# Reading a nanobody interface, swap by swap

A phenylalanine, with its broad, greasy ring, sits on a strand of our target, a translation elongation factor EFTu-like domain-containing protein. Around it, strands and loops offer histidines, threonines, glutamates and glycines. Our binder is a 119-residue nanobody.

The target, possibly one domain of the protein: MAEEEVGHITHFFPKISVAVIEVTAGTLKVGETIRIKGHTSDLTQTVDSLQQEHQQVAELKTGASGGLKVKEHVREGDKVFRVLEGS

The starting nanobody: QVQLVESGGGLVQAGGSLRLSCAASGSLSGLLAKGWYRQAPGKQRELVATIFRLGTIVYADSVKGRFTISRDNAKNTVYLQMNSLKPEDTAVYYCRHVLARDDPLHYYWGQGTQVTVSS

Every structure and effect here is computed, and none has been confirmed by experiment. Numbering runs sequentially along each chain, without an antibody scheme. All swaps are in the binder, and each design is compared with the parent sequence, the best so far.

## L to E at position 32, D to K at position 103

Problem: With both swaps, is the predicted complex more or less stable?

Solution: Much less stable, with no reliable placement of the binder. In the parent, CDR1's L32 rests on target T10 and V20, while CDR3's D103 grazes target F13, K15 and I16. Glutamate may suit that partly greasy patch poorly, and lysine could repel K15, but the effects are inseparable.

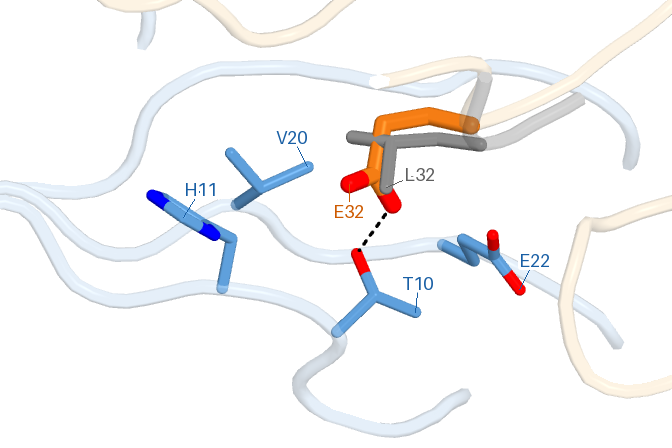
L to E at position 32 near target T10, H11, V20 and E22, with the old side chain gray, the new orange and target residues blue. The close-ups each come from a single predicted structure, whose polar contacts are dashed; the discussion ignores those that don't recur across predictions.

## V to H at position 58, P to L at position 104

Problem: Does this design gain or lose predicted affinity?

Solution: It loses heavily. CDR2's V58 normally lies against target T24, T62 and G63, and CDR3's P104 against target H54. Both replacements are larger, so crowding is plausible, but the model finds no convincing complex to inspect.

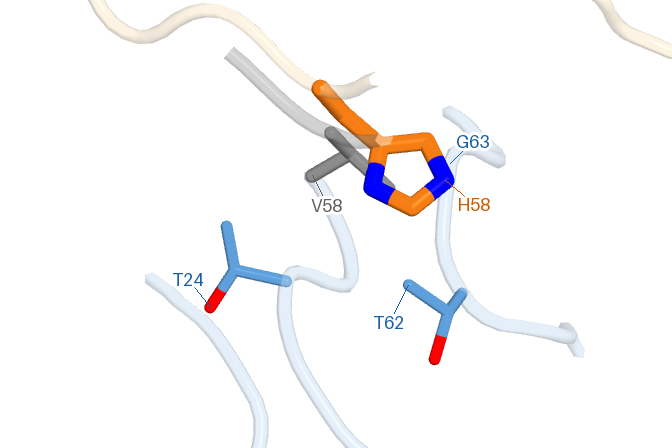
V to H at position 58, with target T24, T62 and G63.

## S to A at position 29, T to I at position 56

Problem: Does modelled binding improve over the parent sequence?

Solution: Yes, and both swaps carry forward. Position 29 in CDR1 makes no lasting target contact either way. In CDR2, T56 sits against target T24, whereas the greasier I56 brushes both T24 and H8. Framework L47 gains target T62, while V58 loses target G63 and W109 stops packing against target E53. This reshuffle does not clearly explain the gain.

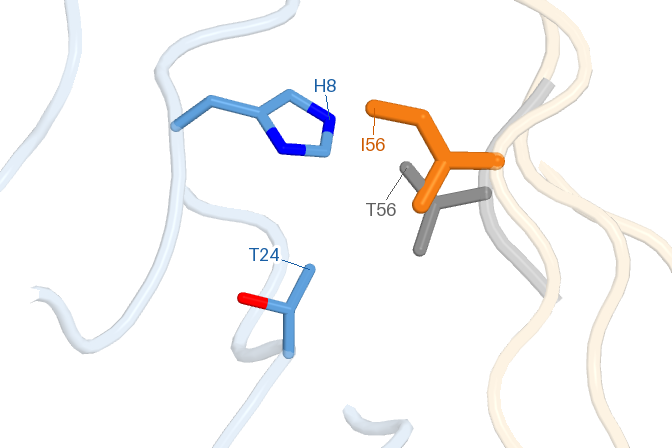
T to I at position 56, with target H8 and T24.

## K to T at position 34, L to F at position 54

Problem: Would this pair stabilize or destabilize the modelled complex?

Solution: It destabilizes it greatly, leaving the docking uncertain. CDR1's K34 has no steady target partner, and CDR2's L54 only skims target E76. These sparse contacts cannot tell us which swap matters.

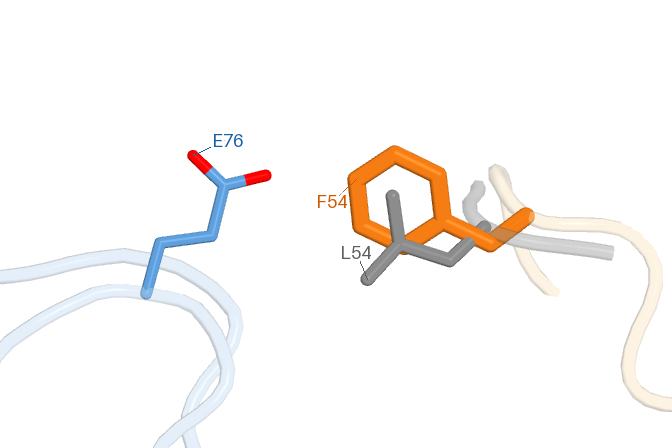
L to F at position 54, beside target E76.

## L to F at position 54

Problem: Does this swap alone gain or lose predicted affinity?

Solution: It loses a great deal, again without a trustworthy pose, so it could account for the previous result by itself. Leucine's light touch on target E76 evidently does not imply spare room for a rigid ring.

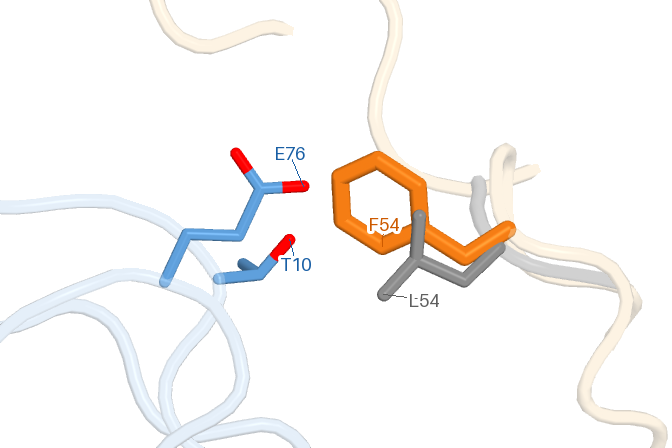
L to F at position 54, overlaid on the parent pose with target T10 and E76.

## A to S at position 33, L to I at position 105

Problem: Is binding expected to improve with these swaps?

Solution: No, it declines sharply, and no clear binding mode emerges. CDR1's A33 just reaches target E22 and S65, while CDR3's L105 nestles against target F13, V20 and G66. Isoleucine branches closer to the backbone and may fit that hydrophobic patch badly, though serine could also contribute.

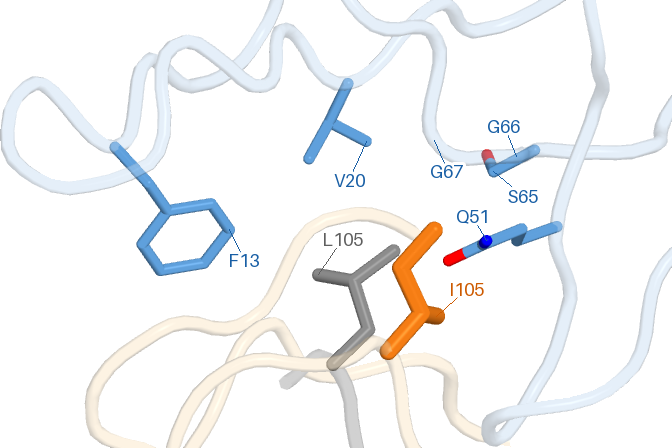
L to I at position 105, with target F13, V20 and G66.

## F to W at position 52, R to K at position 96

Problem: Is the computed complex more or less stable with this pair?

Solution: Far less stable, with no dependable pose. CDR2's F52 spans target H8, E22, T24 and G63, while CDR3's R96 grazes G63. Tryptophan may overfill the phenylalanine's space, but lysine's role remains unresolved.

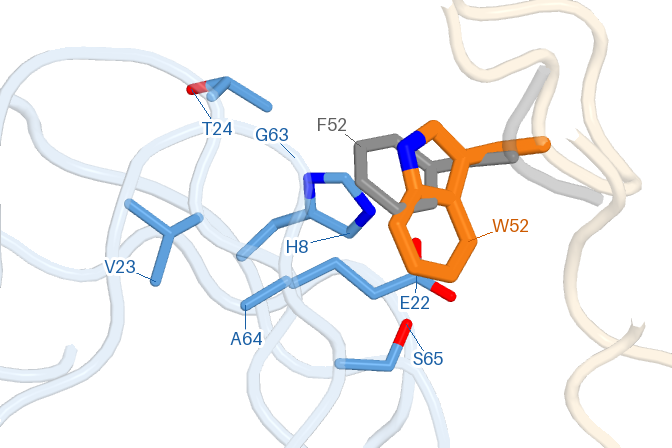
F to W at position 52, overlaid on the parent pose with target H8, E22, T24 and G63.

## I to T at position 56

Problem: Does restoring threonine gain or lose predicted affinity?

Solution: It loses affinity. T56 settles back against target T24 without reaching H8, and binder L54 picks up target T10. Since A29 stays, this isolates a benefit from isoleucine, perhaps its longer nonpolar reach.

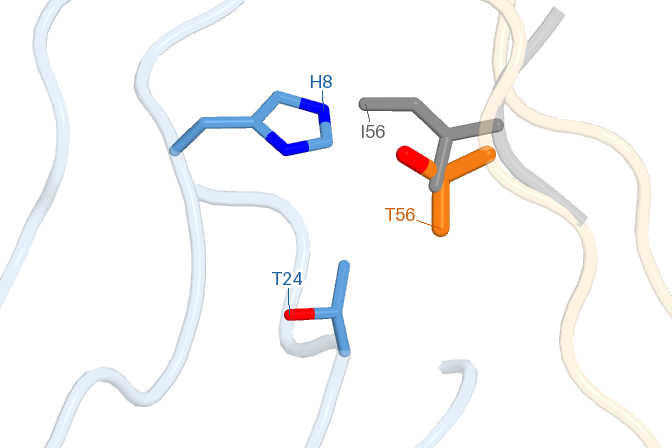
I to T at position 56, with target H8 and T24.

## K to T at position 34

Problem: Does this swap on its own improve modelled binding?

Solution: No, binding declines. Neither side chain holds a target contact, so the interface offers no explanation. Lysine may help support the binder's own loops.

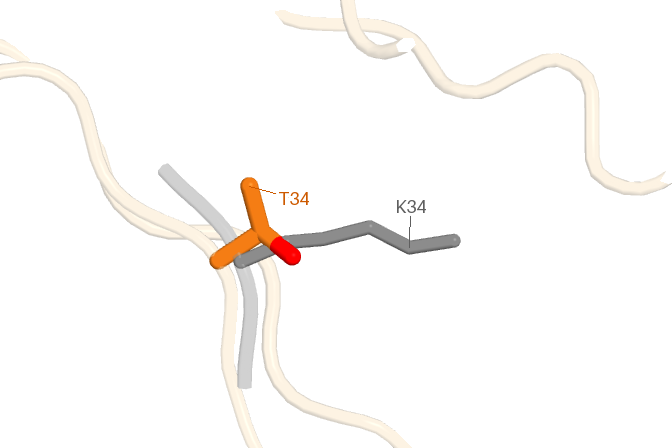
K to T at position 34, with no target residue close enough to draw.

## D to N at position 103, Y to Q at position 107

Problem: Would these swaps make the predicted complex more or less stable?

Solution: Much less stable, and its geometry becomes uncertain. D103 brushes target F13 and I16. CDR3's Y107 lies on target Q52 and E53 and hydrogen-bonds to the backbone of target S65. Glutamine may not manage both jobs, although the lost charge at 103 could matter too.

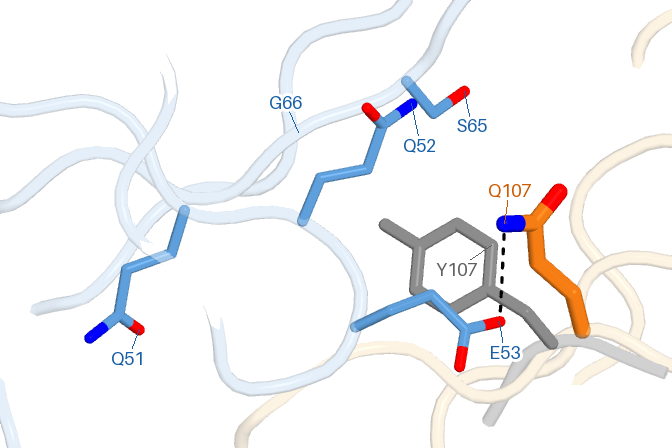
Y to Q at position 107, with target Q52, E53 and S65.

## V to Q at position 98, Y to W at position 107

Problem: Is this design expected to gain or lose affinity?

Solution: It loses substantially, yielding no credible pose. CDR3's V98 and Y107 both meet target S65. Glutamine is longer and more polar than valine, and tryptophan lacks tyrosine's hydroxyl, so either might disturb that junction.

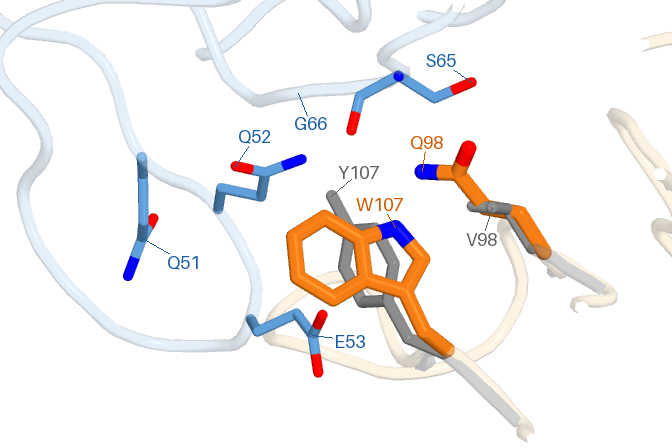
V to Q at position 98 and Y to W at position 107, overlaid on the parent pose with target Q52, E53 and S65.

## F to L at position 52, V to Y at position 98

Problem: Does predicted binding improve here?

Solution: No, it falls steeply, with the binder's placement unresolved. Leucine may cover less of the surface around target E22 and T24 than F52 does, while tyrosine could crowd target S65. Neither is tested alone.

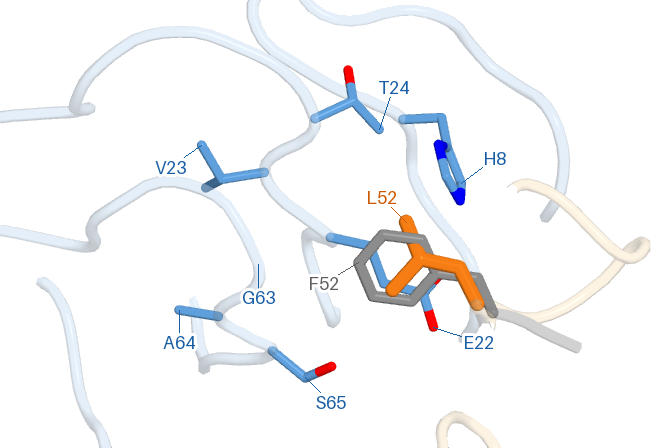
F to L at position 52, overlaid on the parent pose with target H8, E22, T24 and G63.

## A to G at position 100

Problem: Without this methyl group, is the modelled complex more or less stable?

Solution: Far less stable, and no firm pose remains. A100 in CDR3 presses against target H11. Glycine removes that side chain and frees the backbone, probably costing both packing and loop rigidity.

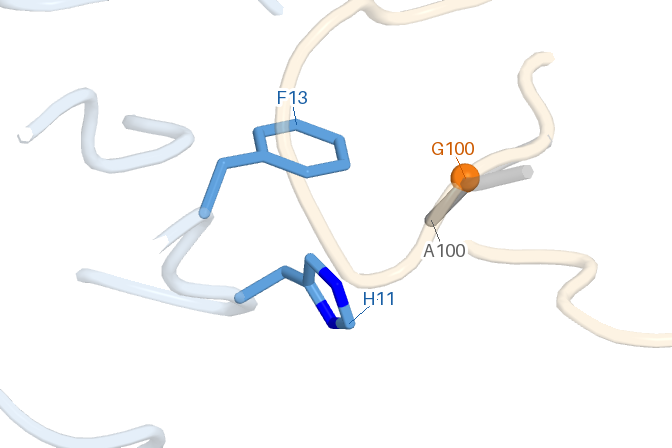
A to G at position 100, overlaid on the parent pose with target H11 and F13.

## F to Y at position 52, Y to M at position 107

Problem: Does this pair gain or lose computed affinity?

Solution: It loses markedly, with no reliable docking. Tyrosine adds a hydroxyl to F52's closely surrounded ring, while methionine cannot reproduce Y107's hydrogen bond to target S65. Either could be responsible.

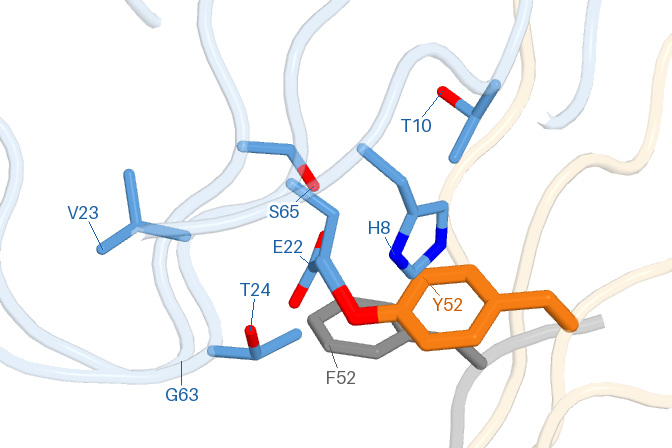
F to Y at position 52, with target H8, E22, T24 and G63.

## R to Y at position 53

Problem: Does tyrosine improve predicted binding?

Solution: No, binding drops dramatically, and the model cannot settle on a complex. CDR2's R53 forms a salt bridge with target E76 and a hydrogen bond to the backbone of target T10. Uncharged tyrosine cannot make that bridge, a likely reason for the loss.

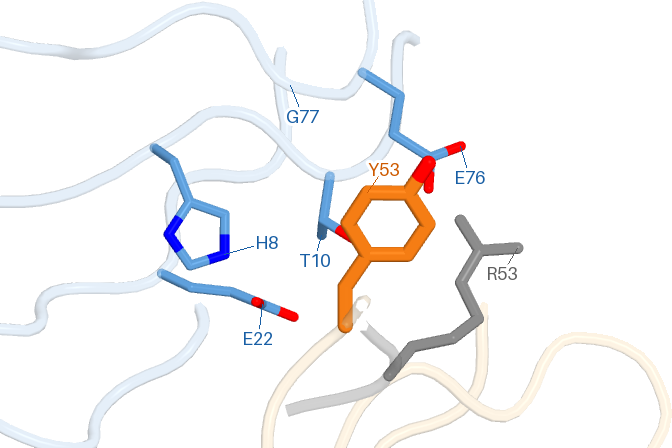
R to Y at position 53, overlaid on the parent pose with target T10 and E76.

## P to A at position 104

Problem: With alanine here, is the predicted complex more or less stable?

Solution: Much more stable, and this becomes the parent sequence. P104 leans on target H54, whereas A104 lightly touches target F13, and binder A100 now packs against F13 too. Removing proline's backbone constraint without adding bulk may let CDR3 settle around that ring.

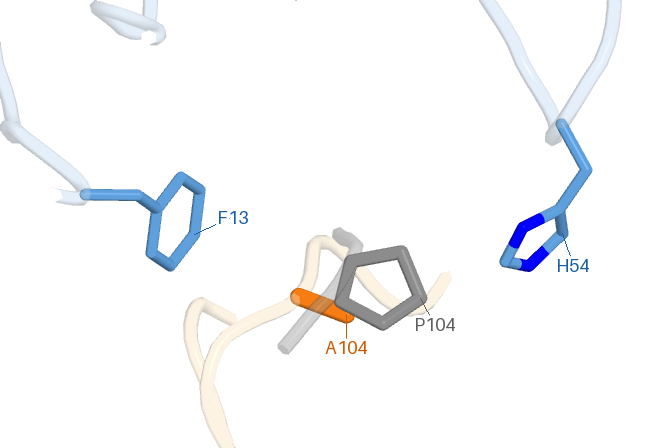
P to A at position 104, with target F13 and H54.

## L to S at position 32, Y to N at position 107

Problem: Does this design gain or lose modelled affinity?

Solution: It loses a lot. S32 trades leucine's packing on target T10 and V20 for hydrogen bonds to T10 and E22. N107 keeps target E53 but misses Q52 and S65. Binder L54 gains target T10, yet A100 and L105 lose target F13, and W109 loses its hydrogen bond to target E53. The new polar contacts apparently cannot repay the combined losses.

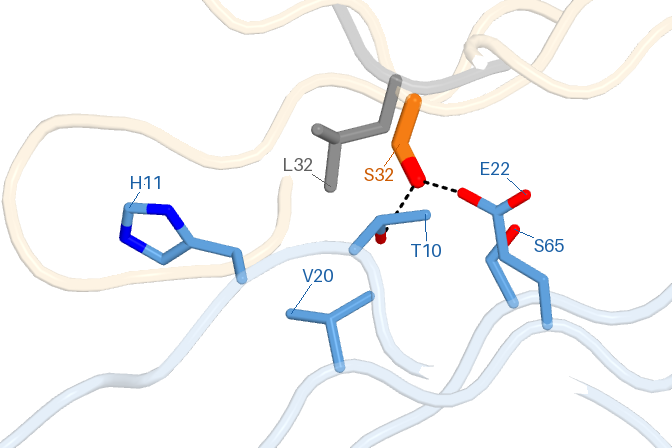
L to S at position 32, with target T10, V20 and E22.

## A to P at position 104, Y to P at position 107

Problem: Is binding predicted to improve with two prolines?

Solution: No, it weakens greatly, leaving no convincing pose. The first swap undoes the favorable alanine near target F13. The second removes the tyrosine that meets target Q52, E53 and S65. Together they may also distort CDR3.

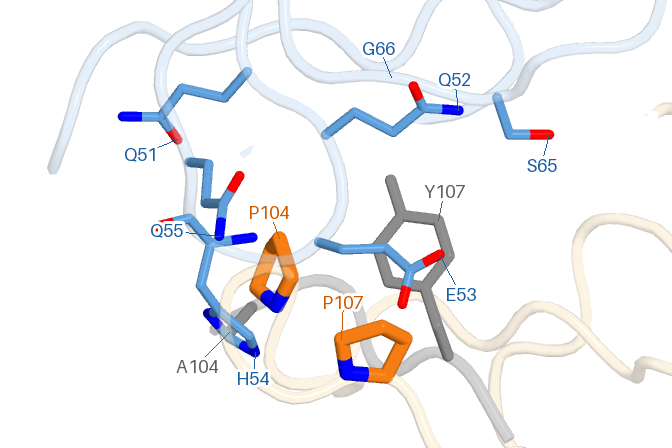
A to P at position 104 and Y to P at position 107, overlaid on the parent pose with target Q52, E53, H54 and S65.

## The resulting nanobody

The best design combines S to A at position 29, T to I at position 56 and P to A at position 104. Its predicted binding is far better than at the start, with a confidently modelled interface.

Its sequence: QVQLVESGGGLVQAGGSLRLSCAASGSLAGLLAKGWYRQAPGKQRELVATIFRLGIIVYADSVKGRFTISRDNAKNTVYLQMNSLKPEDTAVYYCRHVLARDDALHYYWGQGTQVTVSS

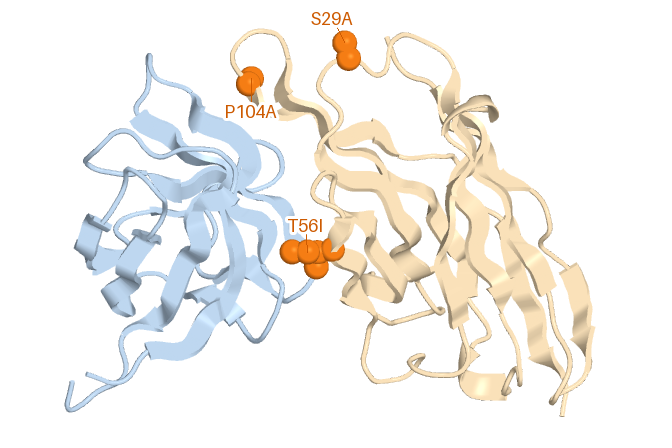
The final complex, with the target pale blue, the binder pale orange and changed side chains as orange spheres.

## What this target wants

Around target F13, H11 and V20, the predictions favor compact, nonpolar side chains: alanines at binder positions 100 and 104, alongside L105 and L32. Around target H8 and T24, they favor isoleucine at 56, next to F52 and L54.

Polar contacts complete the modelled interface. Binder R53 pairs with target E76, D103 pairs with target K15, Y107 hydrogen-bonds to target S65's backbone, and W109 to target E53.

Single swaps argue against phenylalanine at 54, tyrosine at 53, threonine at 34 or 56, glycine at 100 and proline at 104. Positions 32, 52, 98, 105 and 107 change only in paired swaps, so their individual needs are less certain, but the predictions favor leaving their side chains as they are.